User: The target is a type II toxin-antitoxin system RelE/ParE family toxin from Hyphomicrobium sp.

Target sequence: MRIEFAAAAERELDEVVSYFEARRPGLGLAFAAEVASAVARIEQYPNARQSLSGGTRRCLLRKFEYGLVYQVRGDVATVYAVMHLRRRPTYWRSRLDTK

Starting minibinder: HSREEESEAEKARMLERAERRANRLIELAEEFGDRAIAIELRIYFKIFKKRFRKARGEDLREIFREGFEGFMSRMYRLLMRSRARR

In silico complex, binder last:
Amino acid sequence: MRIEFAAAAERELDEVVSYFEARRPGLGLAFAAEVASAVARIEQYPNARQSLSGGTRRCLLRKFEYGLVYQVRGDVATVYAVMHLRRRPTYWRSRLDTK
Amino acid sequence: HSREEESEAEKARMLERAERRANRLIELAEEFGDRAIAIELRIYFKIFKKRFRKARGEDLREIFREGFEGFMSRMYRLLMRSRARR
Repeated sequence: MRIEFAAAAERELDEVVSYFEARRPGLGLAFAAEVASAVARIEQYPNARQSLSGGTRRCLLRKFEYGLVYQVRGDVATVYAVMHLRRRPTYWRSRLDTK
Repeated sequence: HSREEESEAEKARMLERAERRANRLIELAEEFGDRAIAIELRIYFKIFKKRFRKARGEDLREIFREGFEGFMSRMYRLLMRSRARR
């Protein structure tokens, strides 16, 4: 299983890391470690999470109110969003249409 | 030529070497398909670079030896274990 990030998800990761680093030094690094842990869980158990609409799934971070929205196609899991859980749950859907 | 100018030049050289080392390990992690390690390396080095550029004197040594070197060693070990098990 290979893990990829869509460009929009990469930008969200960078933005959230920057946000947390501005609040407290080291907090952005802690966020990145939680994202990496979630990526490892997706790689190990790509189909274990409850399906969302459109064949997508969400892997929650343990220490932050964020989740990774991803879709599995073949042997690739693509992360389309690094999502704050208070956002509208479908704001990322247009990213599924971008190749 | 001041001691401050020479210190900044050495600091820049240290950062350049650190960047080459980090990029090499990121490339290896991506080659092995270990996206989790690649993500941590990318973000850590981005944060490290900002801290290192702002630091002076004894803080440089702490950031480099206890921060960067420890992190790089840990990521390298994780990556090698990942390859050996694949």

Reply: All structures and effects described here are computed predictions, with no experimental confirmation.

User: How does a binder mutant with methionine in place of Arg35 and glutamate in place of Ala36 compare in affinity?

Reply: Its predicted affinity is lower, so the starting design remains the running best. Both positions lie in the binder's second helix. Met35 keeps arginine's contacts with target Ile3 and Val39 but cannot form its salt bridge to Glu10. Glu36 touches target Ala40 as well as target Ala36, while binder Glu40 loses target Ala33. Either change could be responsible.

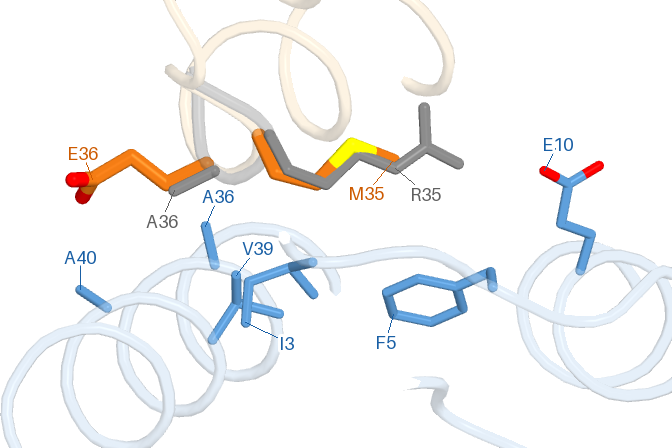
Methionine in place of Arg35 and glutamate in place of Ala36 near target Ile3, Glu10, Ala36 and Val39, with old side chains gray, new ones orange and target residues blue. The close-ups each come from a single predicted structure, whose polar contacts are dashed; the text goes by what most predictions agree on, which may be fewer bonds.

User: Does histidine in place of Tyr44 improve recognition of the target?

Reply: No, predicted recognition is about the same, and tyrosine stays. Either ring rests against target Leu29 from this second-helix position, which may explain the tolerance.

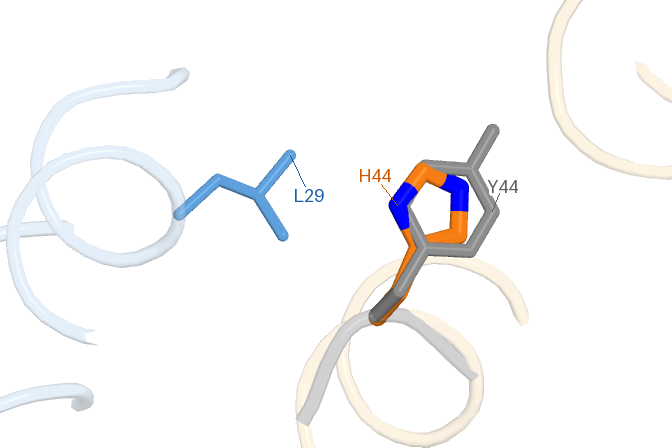
Histidine in place of Tyr44, beside target Leu29.

User: Is valine in place of Ile47 a gain or a loss for binding?

Reply: A predicted gain, and this mutant becomes the running best. Valine, also on the second helix, meets target Glu21 and Leu29 just as isoleucine does. Being one carbon smaller, it may fit more comfortably, though the contacts alone don't explain the improvement.

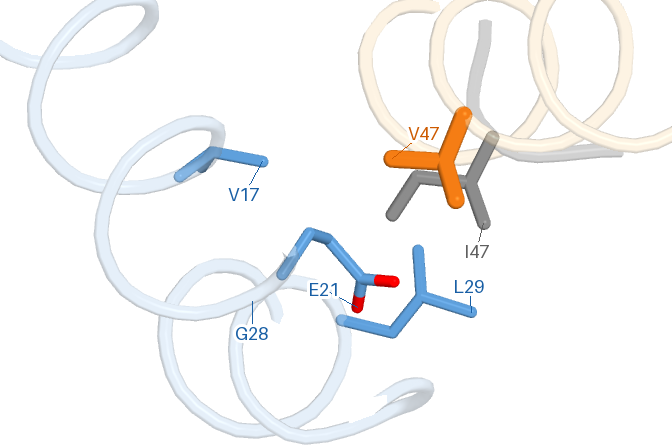
Valine in place of Ile47, near target Val17, Glu21 and Leu29.

User: How does asparagine in place of Ile43 affect affinity?

Reply: It is expected to lower it sharply. Ile43 extends from the second helix into a hydrophobic patch of target Leu13, Val17 and Ala32. The mutant cannot be placed reliably on the target, plausibly because a polar amide suits that patch poorly.

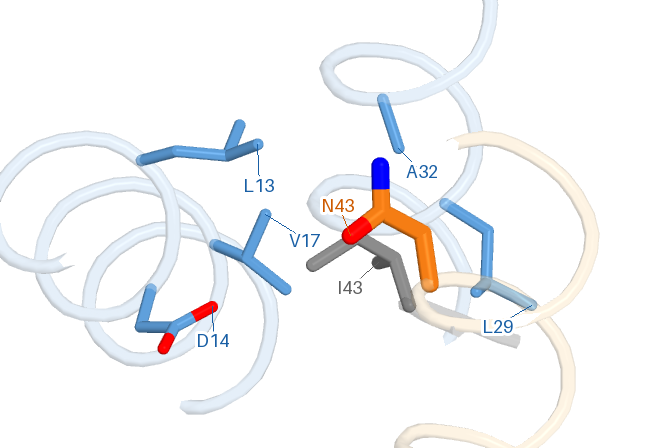
Asparagine in place of Ile43, laid onto the earlier design's pose near target Leu13, Val17 and Ala32.

User: Do proline in place of Arg35 and phenylalanine in place of Tyr44 improve recognition?

Reply: No, modelled recognition worsens. Phe44 keeps the contact with target Leu29. Pro35 retains target Ile3 and Val39 and adds Glu43, but forfeits the salt bridge to Glu10. Binder Arg42 also loses a bridge to Glu10, and binder Glu40 leaves target Ala36. Proline may disturb the helix, but its effect isn't isolated.

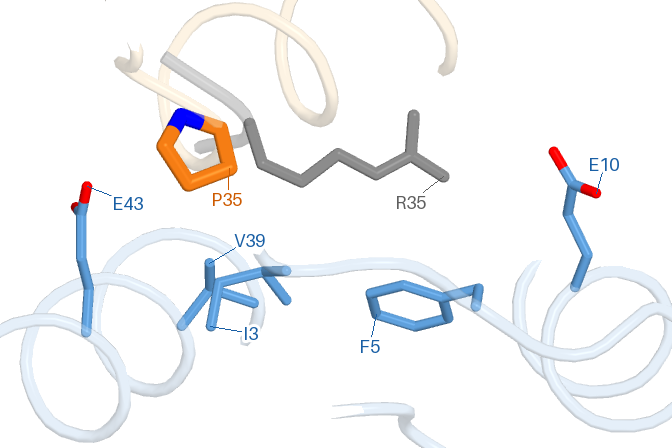
Proline in place of Arg35, near target Ile3, Glu10, Val39 and Glu43.

User: Is proline in place of Arg35 with leucine in place of Ala36 a gain or a loss?

Reply: A large predicted loss, with no dependable bound arrangement. In the running best, Arg35 touches target Ile3 and Val39 and pairs with Glu10, while binder Ala36 lies against target Ala36 and Val39. Leucine may crowd that close approach, adding to any backbone strain from proline.

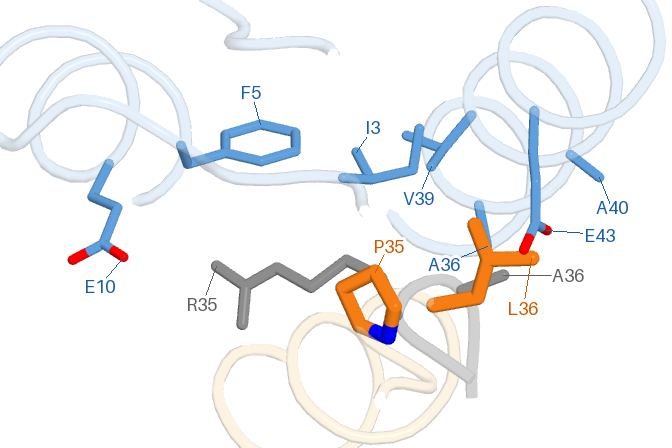
Leucine in place of Ala36 and proline in place of Arg35, near target Ile3, Ala36 and Val39.

User: What does tryptophan in place of Glu40 do to affinity?

Reply: Predicted affinity falls steeply. Glu40, on the second helix, lies across target Ala33 and Ala36, whereas the mutant has no convincing placement. Small alanines let helices approach closely, perhaps leaving too little room for an indole ring.

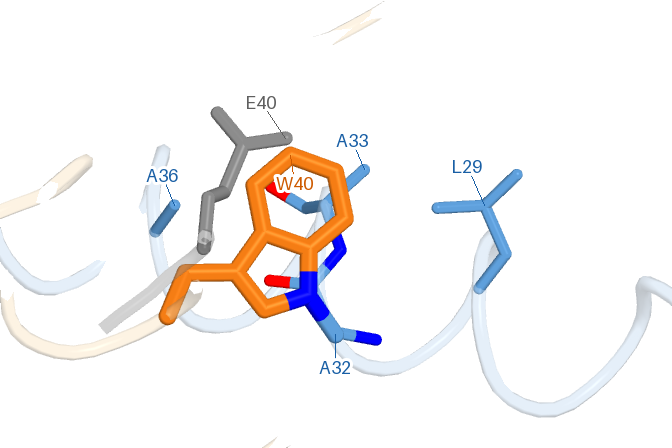
Tryptophan in place of Glu40, near target Ala32, Ala33 and Ala36.

User: Do arginine in place of Glu30 and methionine in place of Arg35 improve recognition?

Reply: Yes, predicted recognition improves, and both changes join Val47 in the running best. Position 30, in the first helix, makes no consistent target contact with either side chain. Met35 keeps target Ile3 and Val39, although the bridges from binder Arg35 and Arg42 to target Glu10 disappear. Methionine may suit those nonpolar neighbours, and Arg30 may act through overall charge or the binder's fold, but their contributions can't be separated.

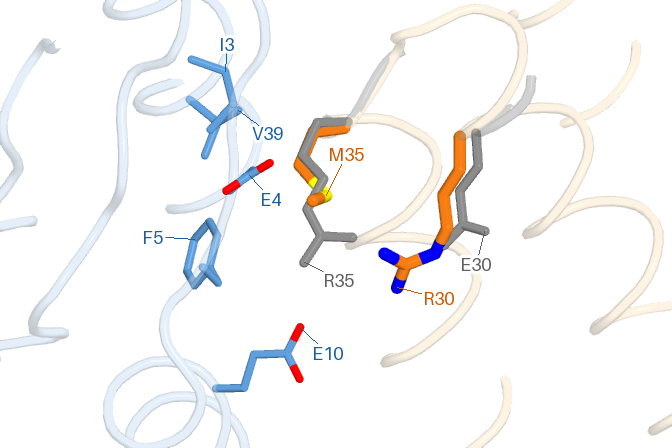
Methionine in place of Arg35 and arginine in place of Glu30, with target Ile3, Glu10 and Val39.

User: Is glutamate in place of Ala36 with tyrosine in place of Lys46 a gain or a loss?

Reply: A heavy loss in computed binding. Lys46, on the second helix, forms a salt bridge with target Asp14. Tyrosine still touches Asp14 and hydrogen-bonds to target Ser18, but lacks the charge. Glu36 again reaches beyond target Ala36 to Ala40. Both the missing charge pair and a carboxylate among alanines could be costly.

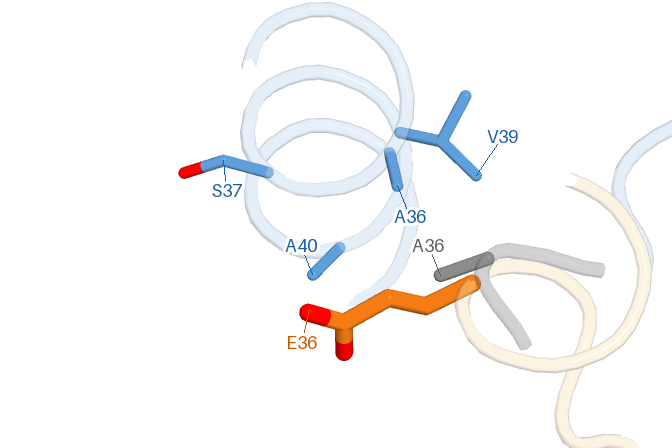
Glutamate in place of Ala36, near target Ala36, Val39 and Ala40.

User: How does lysine in place of Arg42 affect affinity?

Reply: It lowers predicted affinity. In the running best, this second-helix arginine forms a salt bridge with target Asp14, and lysine does too, so the contacts don't explain the drop. Arginine's broader charged group may offer better hydrogen-bond geometry.

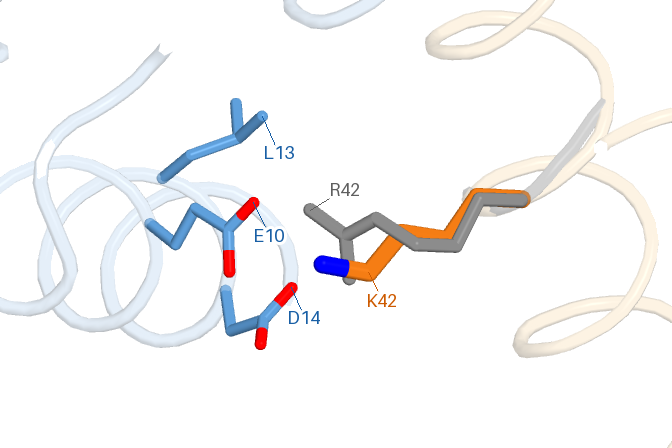
Lysine in place of Arg42, near target Glu10, Leu13 and Asp14.

User: On the present running best, does histidine in place of Tyr44 improve recognition?

Reply: No, modelled recognition is essentially unaffected, and tyrosine is kept. Histidine preserves the contact with target Leu29. Binder Arg51 gains a salt bridge to target Glu21 while binder Glu40 loses target Ala33, effects that may offset each other.

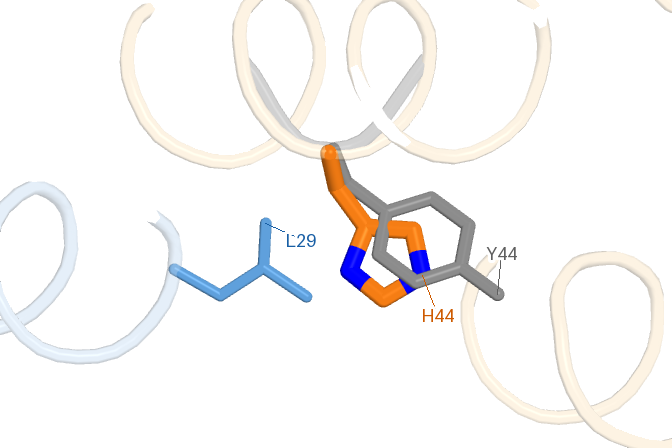
Histidine in place of Tyr44, next to target Leu29.

User: Is tryptophan in place of Glu40 with glutamine in place of Arg42 a gain or a loss?

Reply: A large predicted loss, and the binder's placement becomes uncertain. Tryptophan, already damaging alone, brings bulk where Glu40 meets target Ala33 and Ala36. Neutral glutamine cannot reproduce Arg42's salt bridge to target Asp14, though its share of the harm is unknown.

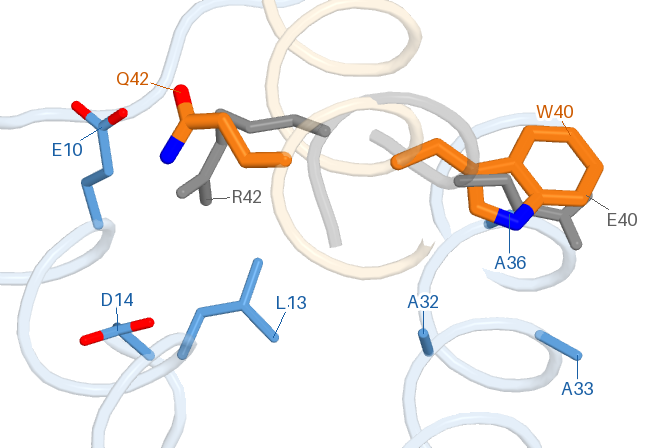
Tryptophan in place of Glu40 and glutamine in place of Arg42, near target Asp14, Ala33 and Ala36.

User: How do valine in place of Ala36 and isoleucine in place of Val47 affect affinity?

Reply: They are predicted to lower it greatly. Val36 touches target Ala40 instead of target Ala36, and Ile47 adds target Val17 to Glu21 and Leu29. Binder Glu40 loses target Ala33, and binder Lys46 loses its bridge to Asp14. The larger side chains may nudge the helix out of position.

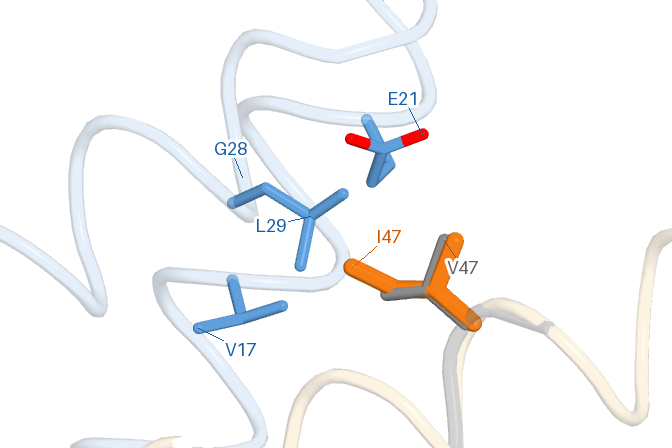
Isoleucine in place of Val47, near target Val17, Glu21 and Leu29.

User: Do isoleucine in place of Ala36 and tryptophan in place of Ile43 improve recognition?

Reply: No, predicted recognition is far worse, and no trustworthy complex emerges. Binder Ala36 normally meets target Ala36, and Ile43 fits among target Leu13, Val17 and Ala32. Both replacements are hydrophobic, so size or shape is the likelier problem.

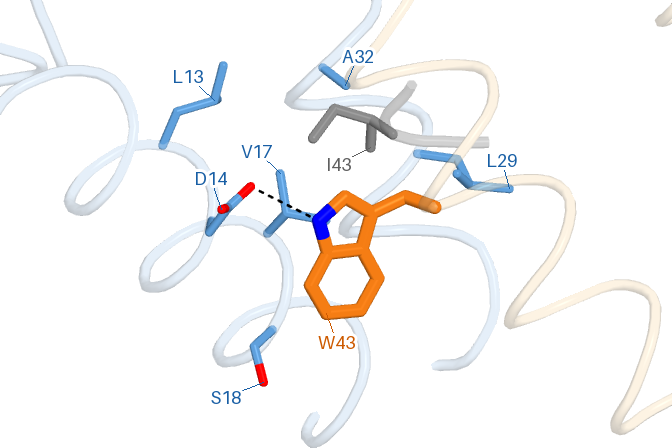
Tryptophan in place of Ile43, near target Leu13, Val17 and Ala32.

User: Is tyrosine in place of Ala36 with methionine in place of Val47 a gain or a loss?

Reply: A large loss in modelled binding. Both keep their old neighbours, with Tyr36 adding target Val39 and Ala40, and Met47 adding target Val17. However, binder Met35 loses Val39, and binder Lys46 loses its bridge to target Asp14. Extra bulk seems to win contacts at the expense of existing ones.

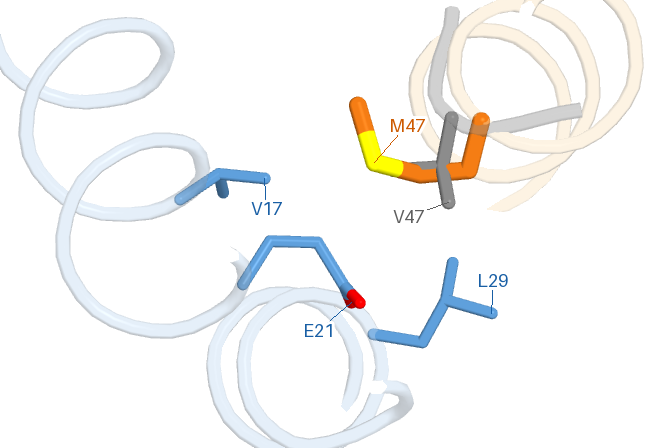
Methionine in place of Val47, near target Val17, Glu21 and Leu29.

User: What do valine in place of Ala36 and methionine in place of Glu40 do to affinity?

Reply: Computed affinity drops sharply, and the binder shifts. Val36 moves from target Ala36 to Ile3 and Phe5, while Met40 keeps target Ala36 but not Ala33. Binder Met35 loses target Ile3 and Val39, and binder Arg42 switches from target Asp14 to Glu10. This suggests that the original pair helps align the helix.

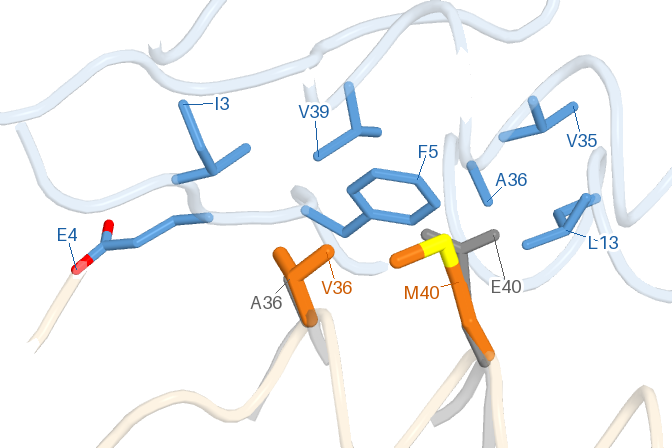
Methionine in place of Glu40 and valine in place of Ala36, with the old binder laid onto the new pose near target Ile3, Phe5 and Ala36.

User: Does aspartate in place of Ile43 improve recognition?

Reply: No, predicted recognition worsens greatly, with no reliable docking. Aspartate would bury a charge where isoleucine meets target Leu13, Val17 and Ala32. Together with the asparagine mutant, this points to a need for nonpolar packing here.

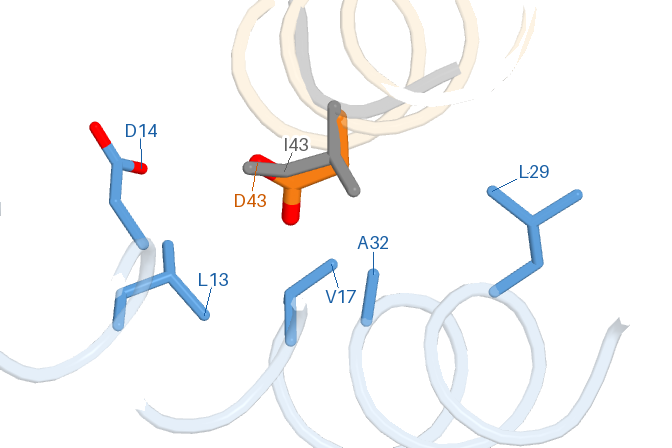
Aspartate in place of Ile43, laid onto the earlier design's pose near target Leu13, Val17 and Ala32.

User: Is glycine in place of Glu40 a gain or a loss?

Reply: A large predicted loss. The binder sits differently, and glycine only grazes target Ala36, whereas glutamate covers Ala33 and Ala36. Removing the side chain probably sacrifices packing and may loosen the helix, so too little bulk appears harmful here, as does too much.

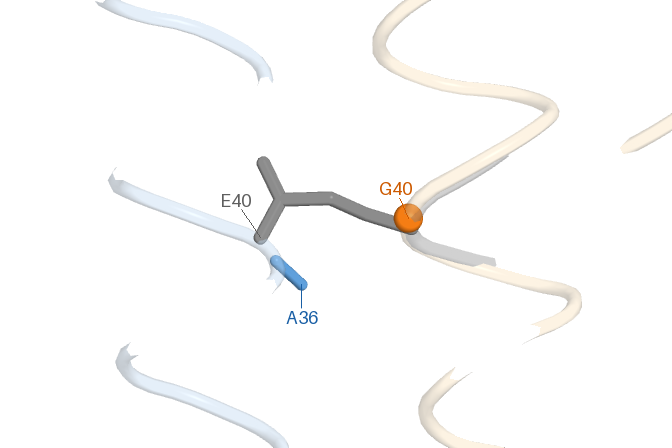
Glycine in place of Glu40, with the old binder laid onto the new pose near target Ala36.

User: How do tryptophan in place of Glu40 and glutamate in place of Arg86 affect affinity?

Reply: Expected affinity is far lower, and the bound arrangement is unresolved. Arg86, in the binder's terminal loop, forms a salt bridge with target Glu43, which glutamate would tend to repel. But tryptophan facing target Ala33 and Ala36 is already very damaging alone, so this mutant says little about Arg86.

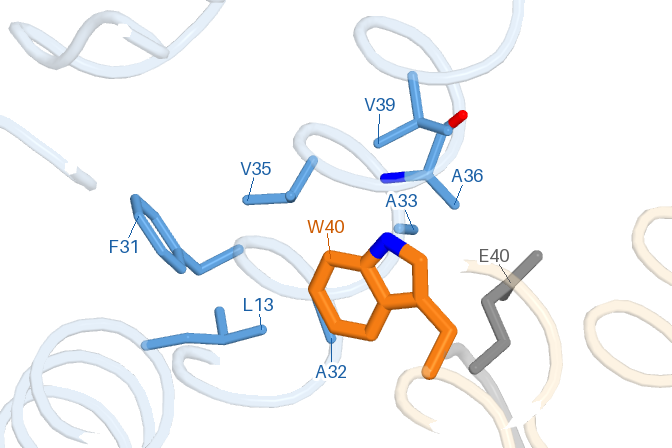
Tryptophan in place of Glu40, with target Ala32, Ala33 and Ala36.

User: Which design is best overall?

Reply: The one with arginine in place of Glu30, methionine in place of Arg35 and valine in place of Ile47. It is predicted to bind better than the starting design, and its interface is modelled with confidence.

Final sequence: HSREEESEAEKARMLERAERRANRLIELAREFGDMAIAIELRIYFKVFKKRFRKARGEDLREIFREGFEGFMSRMYRLLMRSRARR

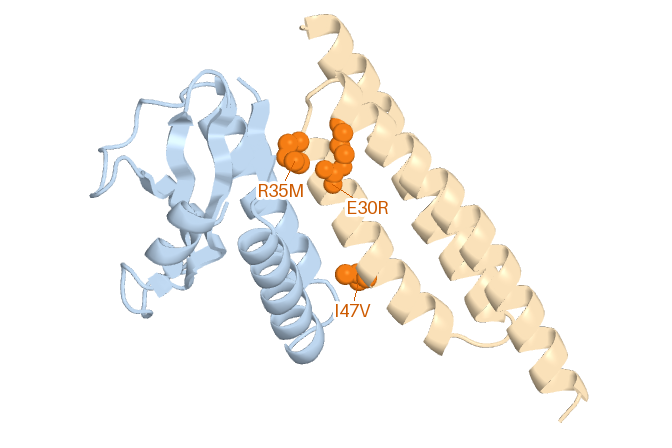
The whole final complex, with the target pale blue, the binder pale orange and the side chains that differ from the start as orange spheres.

User: What does this target want from a binder?

Reply: The predictions favor a closely fitted helix with a nonpolar face: Met35 against target Ile3 and Val39, Ile39 against Phe5, and especially Ile43 among Leu13, Val17 and Ala32. Beside target Glu21 and Leu29, valine is preferred to isoleucine at binder position 47, while position 44 accepts tyrosine or histidine against Leu29.

Facing the target's alanines, they favor small Ala36 and mid-sized Glu40 on the binder. Every mutant enlarging position 36 fares worse, though each carries another change too. Positive side chains complete the interface: Arg42, preferred to lysine, and Lys46 pair with target Asp14, and Arg86 pairs with target Glu43. A salt bridge to target Glu10 appears dispensable.

The predictions argue against asparagine or aspartate at binder position 43, tryptophan or glycine at 40 and, less certainly, proline at 35 or added bulk at 36 and 47.